# Mutating a nanobody against an archaeal peroxiredoxin

The target was a thioredoxin-dependent peroxiredoxin from Archaea. All structures and binding effects described here were computed, not measured.

Target sequence: MPLEEGTDAPTVSARNQDGETVTLEFEEPTVLYFYPRDDTPGCTIEANQFQRERETYRDAGVEIYGVSTDDVDSHQDFCEQEGLEFDLLADPDEEISDAFDVPRREGRGGLPAAERTTFVLDEGKVKAVSKNVDPDGHARDVLLETVDEGIVSLPE

Starting nanobody: QVQLVESGGGLVQAGGSLRLSCAASGRYVGLYAMAWFRRAPGKEREFVAAISSYGTKTYYTDSVKGRFTISRDHAKNTVSLQMNSLRPEDTAVYYCAALLGSSIKNGKVHSWGQGTRVTVSA

Modelled complex:
């Protein structure tokens, strides 16, 4: 069962697609979305839509991070292929998934794959959780909910 | 602030067609999924059709499938409902709505238009 709204957000330390360590304490508004696997149709749609909305997210002051159990090399290939400019965090040991209580299911080759789950984090806390996410439209949906709930504002 | 203004309603004979239009304004109005609802006299407002924010998915209530087509023009920030093969039971005030999310799983309506009346005579 994913972490619930109002829970203290765990600190995350993980490598991104460039092999750089990213440490997140979630003190600023952040969308952290978990997806099953790089380079699959649904995950590609989701990532491309987050990329398409990147300027609107910047306007709102909301950071974007994607997480899957794929490794750094997989994320690097995926970002290069799709032109992604936000960070994808490698979670091959499932440490991030465990910290956020994200369910896994058996993926291809028997490797665990995160269920599609999105957290909105701010002030070091979980502000919203979306489970069983439909990848198409999600990047806009979660931003709108973040604005509608008063977590951030879109500039005029 | 999302503002929605419907147009295109009127009187039409059964079997005829009308095209409703919804002009949507607001800097970020393109982020919303858009829908048409209708309210017949003495009845509650009911869902008619929706289109996702990116325009990639459309949804229709069963009674209008094959007769109505929803579309959106992102450049003009308009949503249209083409209504063909109209029947007297389609008589209603039609409302444009901006929805939270791209899903008709019912989502809250963020904003409503004022409505446009469609009357279908036998």
């Amino acid at each position: 069962m994913p972490l619930e709204e109002g829970t203290d957000a765990p600190t995350v330390s993980a490598r991104n697609q460039d092999g750089e360590t990213v440490t997140l304490e979630f003190e600023e508004p952040t969308v952290l979305y978990f997806y099953p696997r790089d380079d699959t149709p649904g995950c590609t749609i989701e990532a491309n839509q987050f990329q398409r909305e990147r300027e609107t997210y910047r306007d709102a002051g909301v950071e974007i991070y994607g997480v899957s159990t794929d490794d750094v090399d997989s994320h690097q290939d995926f970002c290069e292929q799709e032109g992604l400019e936000f960070d994808l965090l490698a979670d091959p040991d499932e440490e991030i998934s465990d910290a956020f209580d994200v369910p896994r299911r058996e993926g291809r080759g028997g490797l665990p794959a995160a269920e599609r789950t999105t957290f909105v984090l701010d002030e070091g806390k979980v502000k919203a959780v979306s489970k069983n996410v439909d990848p198409d439209g999600h990047a806009r949906d979660v931003l709108l909910e973040t604005v509608d709930e008063g977590i951030v504002s879109l500039p005029e | 602030q999302v503002q929605l203004v419907e147009s295109g309603g009127g009187l039409v004979q059964a079997g005829g067609s009308l095209r409703l239009s919804c002009a949507a304004s607001g800097r970020y109005v393109g982020l919303y999924a858009m829908a048409w609802f209708r309210r017949a006299p003495g009845k509650e407002r009911e869902f008619v059709a929706a289109i996702s924010s990116y325009g990639t998915k459309t949804y229709y209530t069963d009674s209008v499938k094959g007769r109505f087509t929803i579309s959106r023009d992102h450049a003009k920030n308009t949503v249209s409902l083409q209504m063909n093969s109209l029947r007297p039971e389609d008589t209603a005030v039609y409302y444009c709505a901006a929805l939270l999310g791209s899903s008709i799983k019912n989502g809250k309506v963020h904003s409503w238009g004022q409505g446009t009346r469609v009357t279908v005579s036998a």

Numbering runs sequentially along each chain and follows no antibody scheme.

The nanobody sat on a largely helical surface. In its CDR1 loop, R27 formed a salt bridge with target D59, Y28 lay against target T56, L154 and P155, and L31 and Y32 covered target L144. In CDR2, the S53 backbone hydrogen-bonded to target R140, Y54 bonded to target E53, and T56 and K57 met target D136. From CDR3, L100 touched target D148 and S102 bonded to target D141. This design was the first incumbent, the best so far, on which mutants were built.

## 1. R27Q and S53K

Predicted affinity decreased with R27Q and S53K. No reliable pose emerged, leaving the cause uncertain. Glutamine could not preserve the salt bridge to target D59, and lysine may have been repelled by target R140.

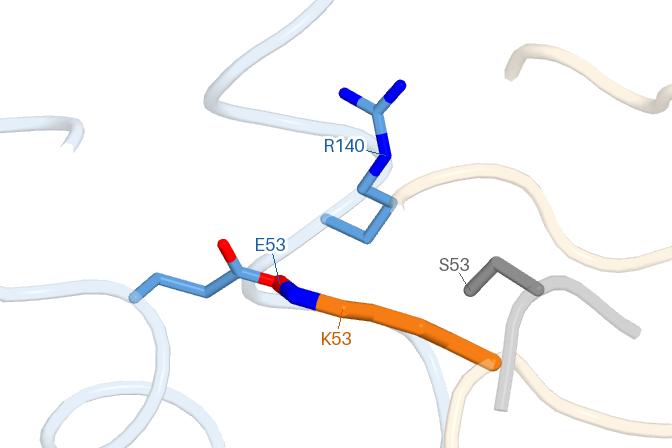
S53K is shown near target E53 and R140, with the old side chain gray, the new one orange and target residues blue. Each close-up shows one of several predicted models, with close polar atoms joined by dashes; the text follows the consensus of the predictions, so the two can differ.

## 2. L31S, S53W and L100R

Combining L31S, S53W and L100R lowered predicted affinity. The mutant could not be placed with confidence. Serine may have sacrificed leucine's packing on target R140 and L144, while tryptophan may have crowded the neighboring backbone bond.

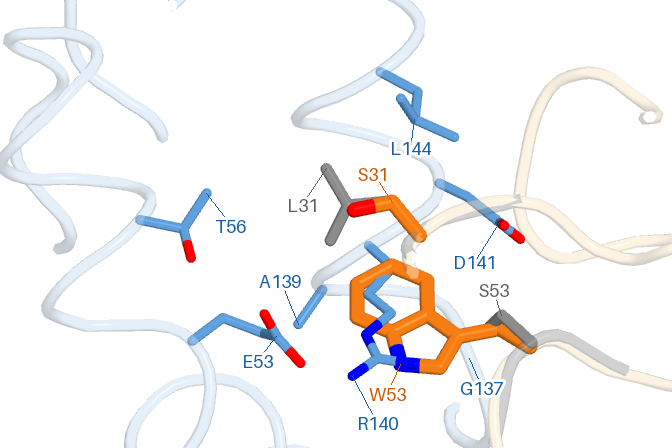
L31S and S53W are overlaid on the incumbent's pose near target R140 and L144.

## 3. L99G and G101N

L99G and G101N brought a large increase in predicted affinity, and this mutant became the incumbent. Binder G101 had only grazed target D141. Asparagine, whose amide can donate and accept hydrogen bonds, bonded to that residue and to the target G137 backbone. Binder L100 also gained packing against target D141, L144 and E145. Position 99 made no lasting contact before or after, so N101 seemed the likelier contributor, although glycine could have helped the loop settle.

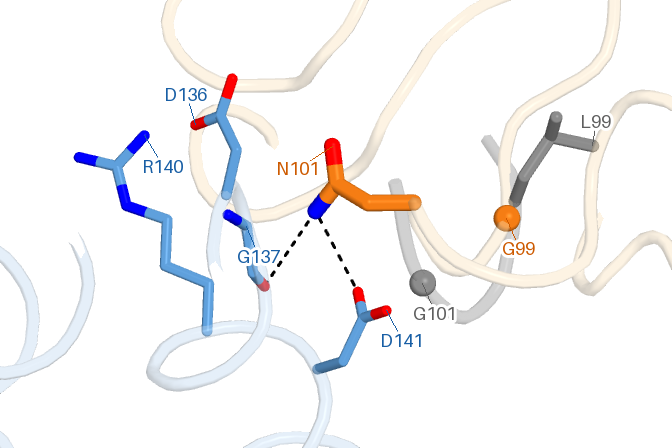
G101N and L99G appear with target G137 and D141.

## 4. L100P and N101Q

With L100P and N101Q, predicted affinity increased, and both mutations were carried forward. The longer Q101 bonded to the backbone of target D136 instead of G137, retaining its own backbone bond to target D141. Yet proline gave up most of leucine's packing, and binder Y54 lost its bond to target E53. The contacts did not readily explain the gain; proline may have stiffened the loop.

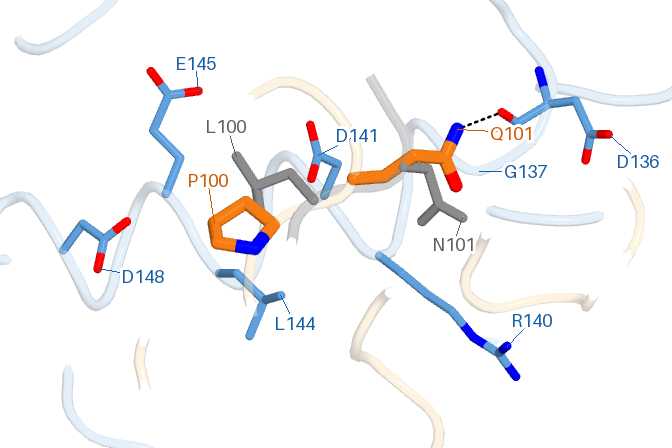
N101Q and L100P are drawn beside target D136, D141 and L144.

## 5. Y28H, T56I and G99I

The mutations Y28H, T56I and G99I decreased predicted affinity. The smaller H28 still touched target L154 but lost target T56 and P155. Binder I56, lacking threonine's hydroxyl, rested on target D136 without a hydrogen bond. Either loss could have mattered, while binder I99 made no persistent contact.

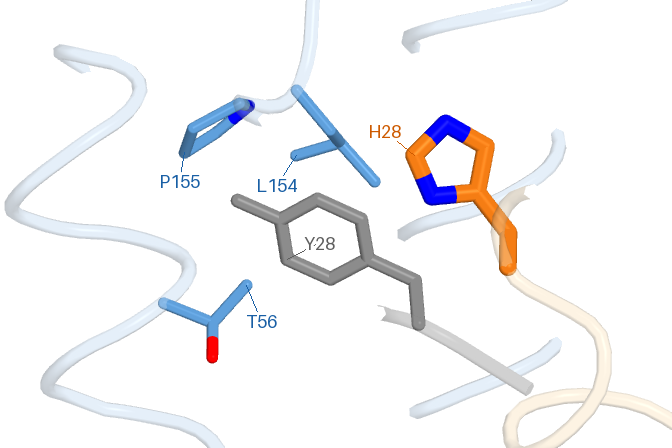
Y28H is shown with target T56, L154 and P155.

## 6. L31E, T56R and K57H

Predicted affinity fell sharply with L31E, T56R and K57H. The binding geometry was uncertain. Glutamate plausibly suited the nonpolar target L144 poorly, and mostly neutral histidine was unlikely to sustain lysine's salt bridge to target D134.

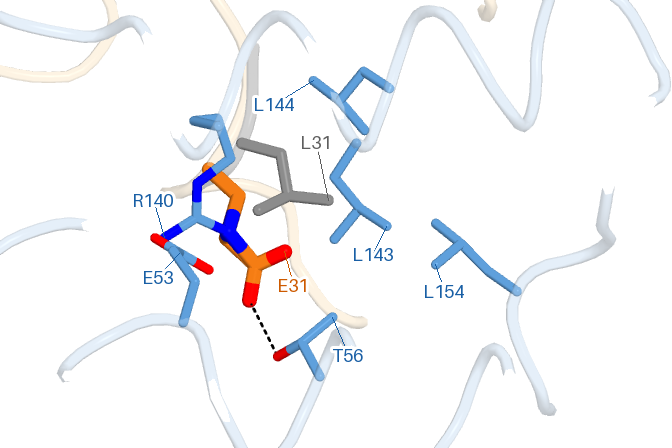
L31E appears near target R140, L143 and L144.

## 7. Y28F, Y32I and Y54L

Together, Y28F, Y32I and Y54L greatly decreased predicted affinity. No dependable pose was found. Phenylalanine lacked the hydroxyl that probably bonded to the target P155 backbone, and the branched replacements may have fitted less well than flat rings against target L144, Q49 and R52.

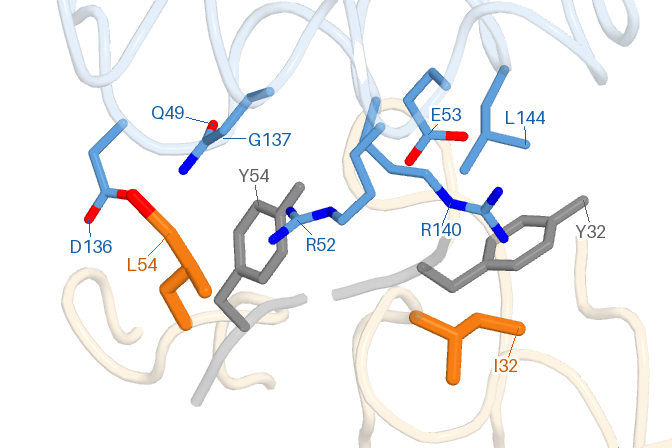
Y54L and Y32I are shown with target Q49, R52, R140 and L144.

## 8. G99I, P100L and Q101D

G99I, P100L and Q101D increased predicted affinity, giving a new incumbent. The restored L100 packed against target D141, L144 and E145, binder L31 reached target L143, and binder Y32 gained a hydrogen bond to target D148. Binder I99 had no stable target partner.

Binder D101 touched target G137 and kept the backbone bond to target D141, though it brought their negative charges close. Better packing may have outweighed that repulsion.

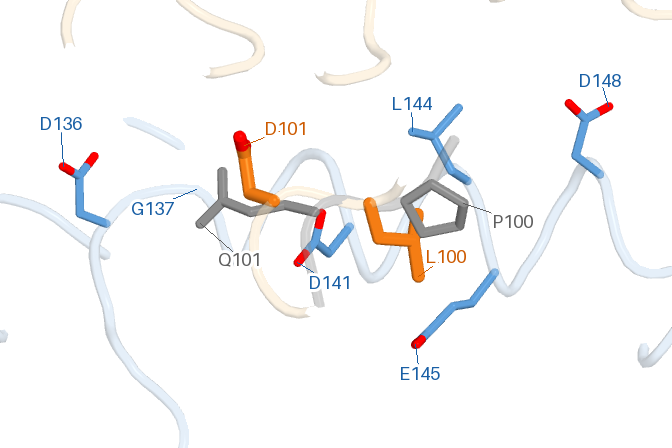
Q101D and P100L are drawn with target G137, D141, L144 and E145.

## 9. S53Y and K105R

A large decrease in predicted affinity followed S53Y and K105R. The mutant's placement was unresolved. Binder K105 had made no regular contact, so crowding by tyrosine near target R140 was the more plausible cause.

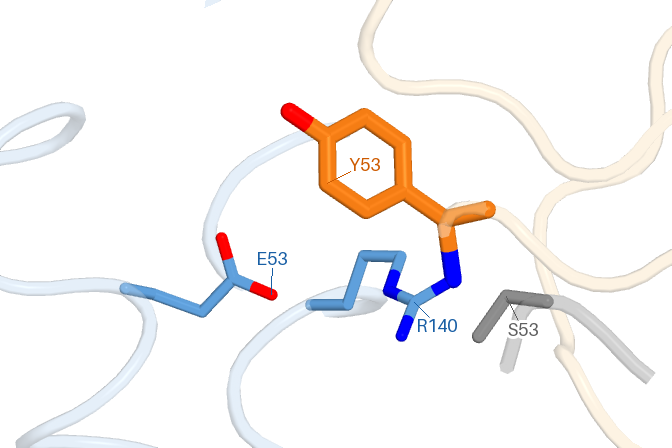
S53Y appears beside target E53 and R140.

## 10. Y32Q and Y54N

Y32Q and Y54N cut predicted affinity steeply. The tyrosines had combined broad packing with hydrogen bonds to target D148 and E53, respectively. Smaller amides probably could not do both jobs, although there was no trustworthy pose to check.

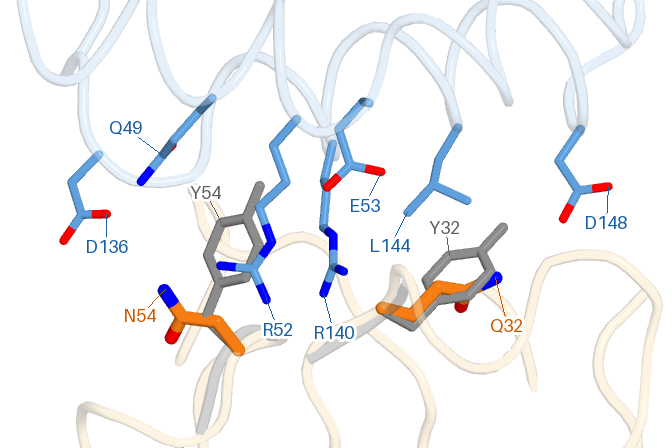
Y54N and Y32Q are superimposed on the incumbent's pose near target R52, E53, L144 and D148.

## 11. S53Y and D101G

Pairing S53Y with D101G strongly decreased predicted affinity. As in mutant 9, no convincing pose formed, adding to the suspicion that tyrosine was too bulky here. Glycine may also have loosened CDR3 near target G137.

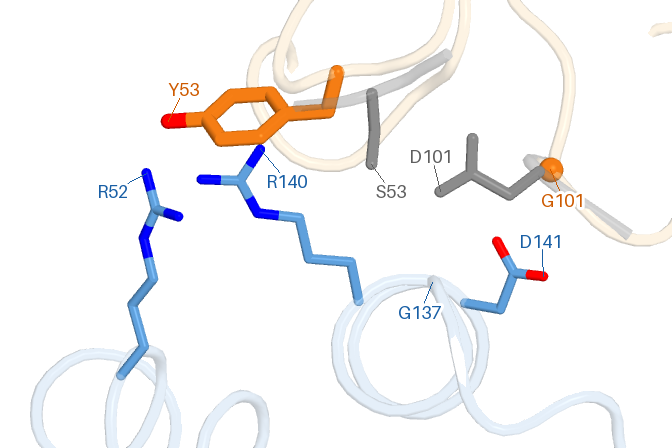
D101G and S53Y are laid onto the incumbent's pose beside target G137, R140 and D141.

## 12. R27Y, L31W and L100F

Predicted affinity declined with R27Y, L31W and L100F. Nevertheless, Y27 engaged target L154 and P155, W31 extended to target E53 and T56, and F100 kept leucine's partners. Binder Y32 lost its bond to target D148, but binder H110 gained one. These contacts left the decrease unexplained: touching more of the target did not guarantee a better prediction.

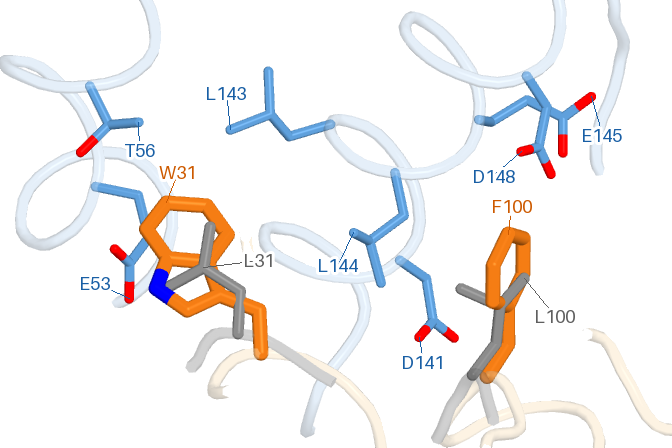
L31W and L100F are shown with target E53, T56, L144 and E145.

## 13. Y32H and Y54W

The Y32H and Y54W mutant had lower predicted affinity. Both new rings kept their packing partners, but the tyrosines' hydrogen bonds to target D148 and E53 disappeared. Although binder H110 picked up a bond to target D148, the result suggested that well-placed hydroxyls mattered beside these carboxylates.

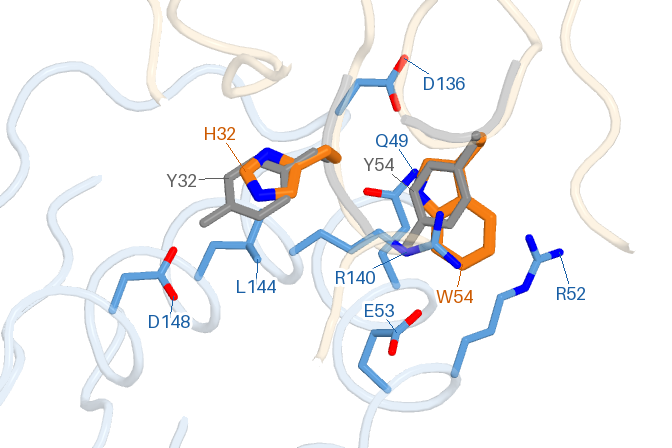
Y54W and Y32H appear with target R52, E53, L144 and D148.

## 14. L31Y and S53T

L31Y and S53T left predicted affinity essentially unchanged, so the incumbent stayed. Y31 preserved leucine's packing and added a hydrogen bond to target T56. Binder T53 kept the backbone bond to target R140 and added side-chain contact with it. Both positions apparently tolerated modest growth that preserved existing interactions.

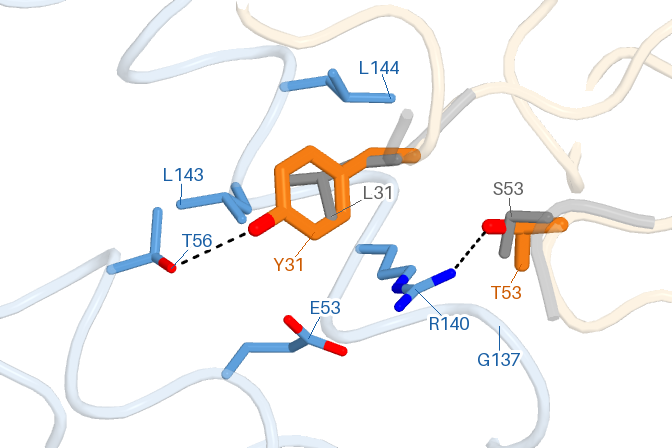
L31Y and S53T are drawn near target T56, R140, L143 and L144.

## 15. Y28K and G30N

With Y28K and G30N, predicted affinity dropped greatly. Lysine touched target L154 in place of the ring's packing on target T56 and V147, and binder L31 lost target L143. Position 30 merely brushed target R140 before and after, making lost nonpolar packing the likelier explanation.

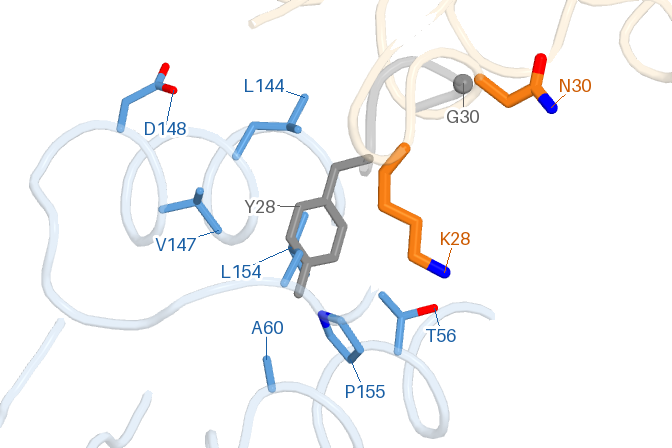
Y28K and G30N are shown with target T56, V147 and L154.

## 16. Y54W and D101R

Y54W and D101R produced a large decrease in predicted affinity. No credible pose was available to explain it. Tryptophan had lacked the bond to target E53 in mutant 13, and arginine, despite complementing the charge of target D141, may have been too long to fit.

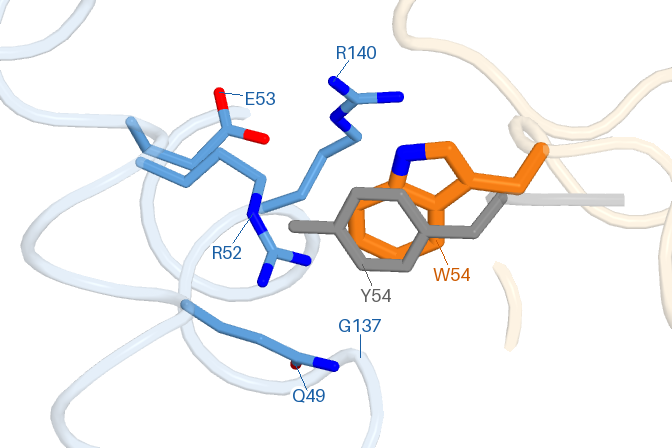
Y54W appears among target Q49, R52, E53 and R140.

## The final design and what the target wants

Mutant 8 was the best overall, with far higher predicted affinity than the start. Its net changes were L99I and G101D.

Final nanobody: QVQLVESGGGLVQAGGSLRLSCAASGRYVGLYAMAWFRRAPGKEREFVAAISSYGTKTYYTDSVKGRFTISRDHAKNTVSLQMNSLRPEDTAVYYCAAILDSSIKNGKVHSWGQGTRVTVSA

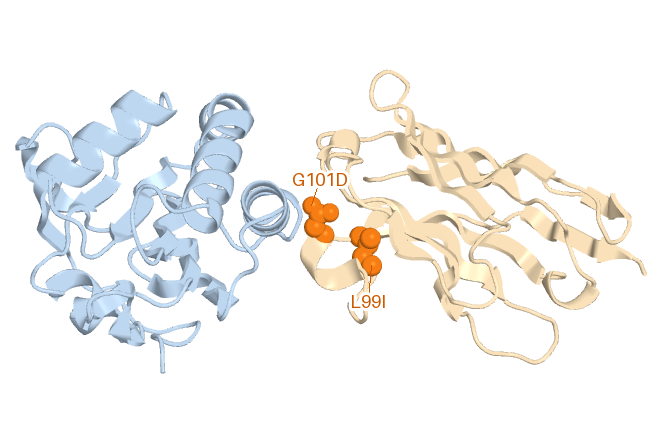
The final complex is shown with the target pale blue, the binder pale orange and side chains that differ from the start as orange spheres.

The predictions favored nonpolar coverage of the target helix bearing L143, L144 and V147, supplied by binder Y28, L31, Y32 and L100. Tyrosine suited binder positions 32 and 54, where it could pack while bonding to target D148 and E53. Small serine or threonine suited binder position 53 beside target R140, and binder K57 offered a positive charge to target D136.

In CDR3, the favored designs held target D141 through S102 and the backbone of position 101. Asparagine, glutamine and aspartate each occupied that position in an improved mutant, while position 99 probably acted indirectly, if at all.

The predictions disfavored mutants with bulky residues at binder position 53, serine or glutamate at 31, or replacements for the tyrosines at 28, 32 and 54. Because mutations always came in groups, these preferences for individual positions remained inferences.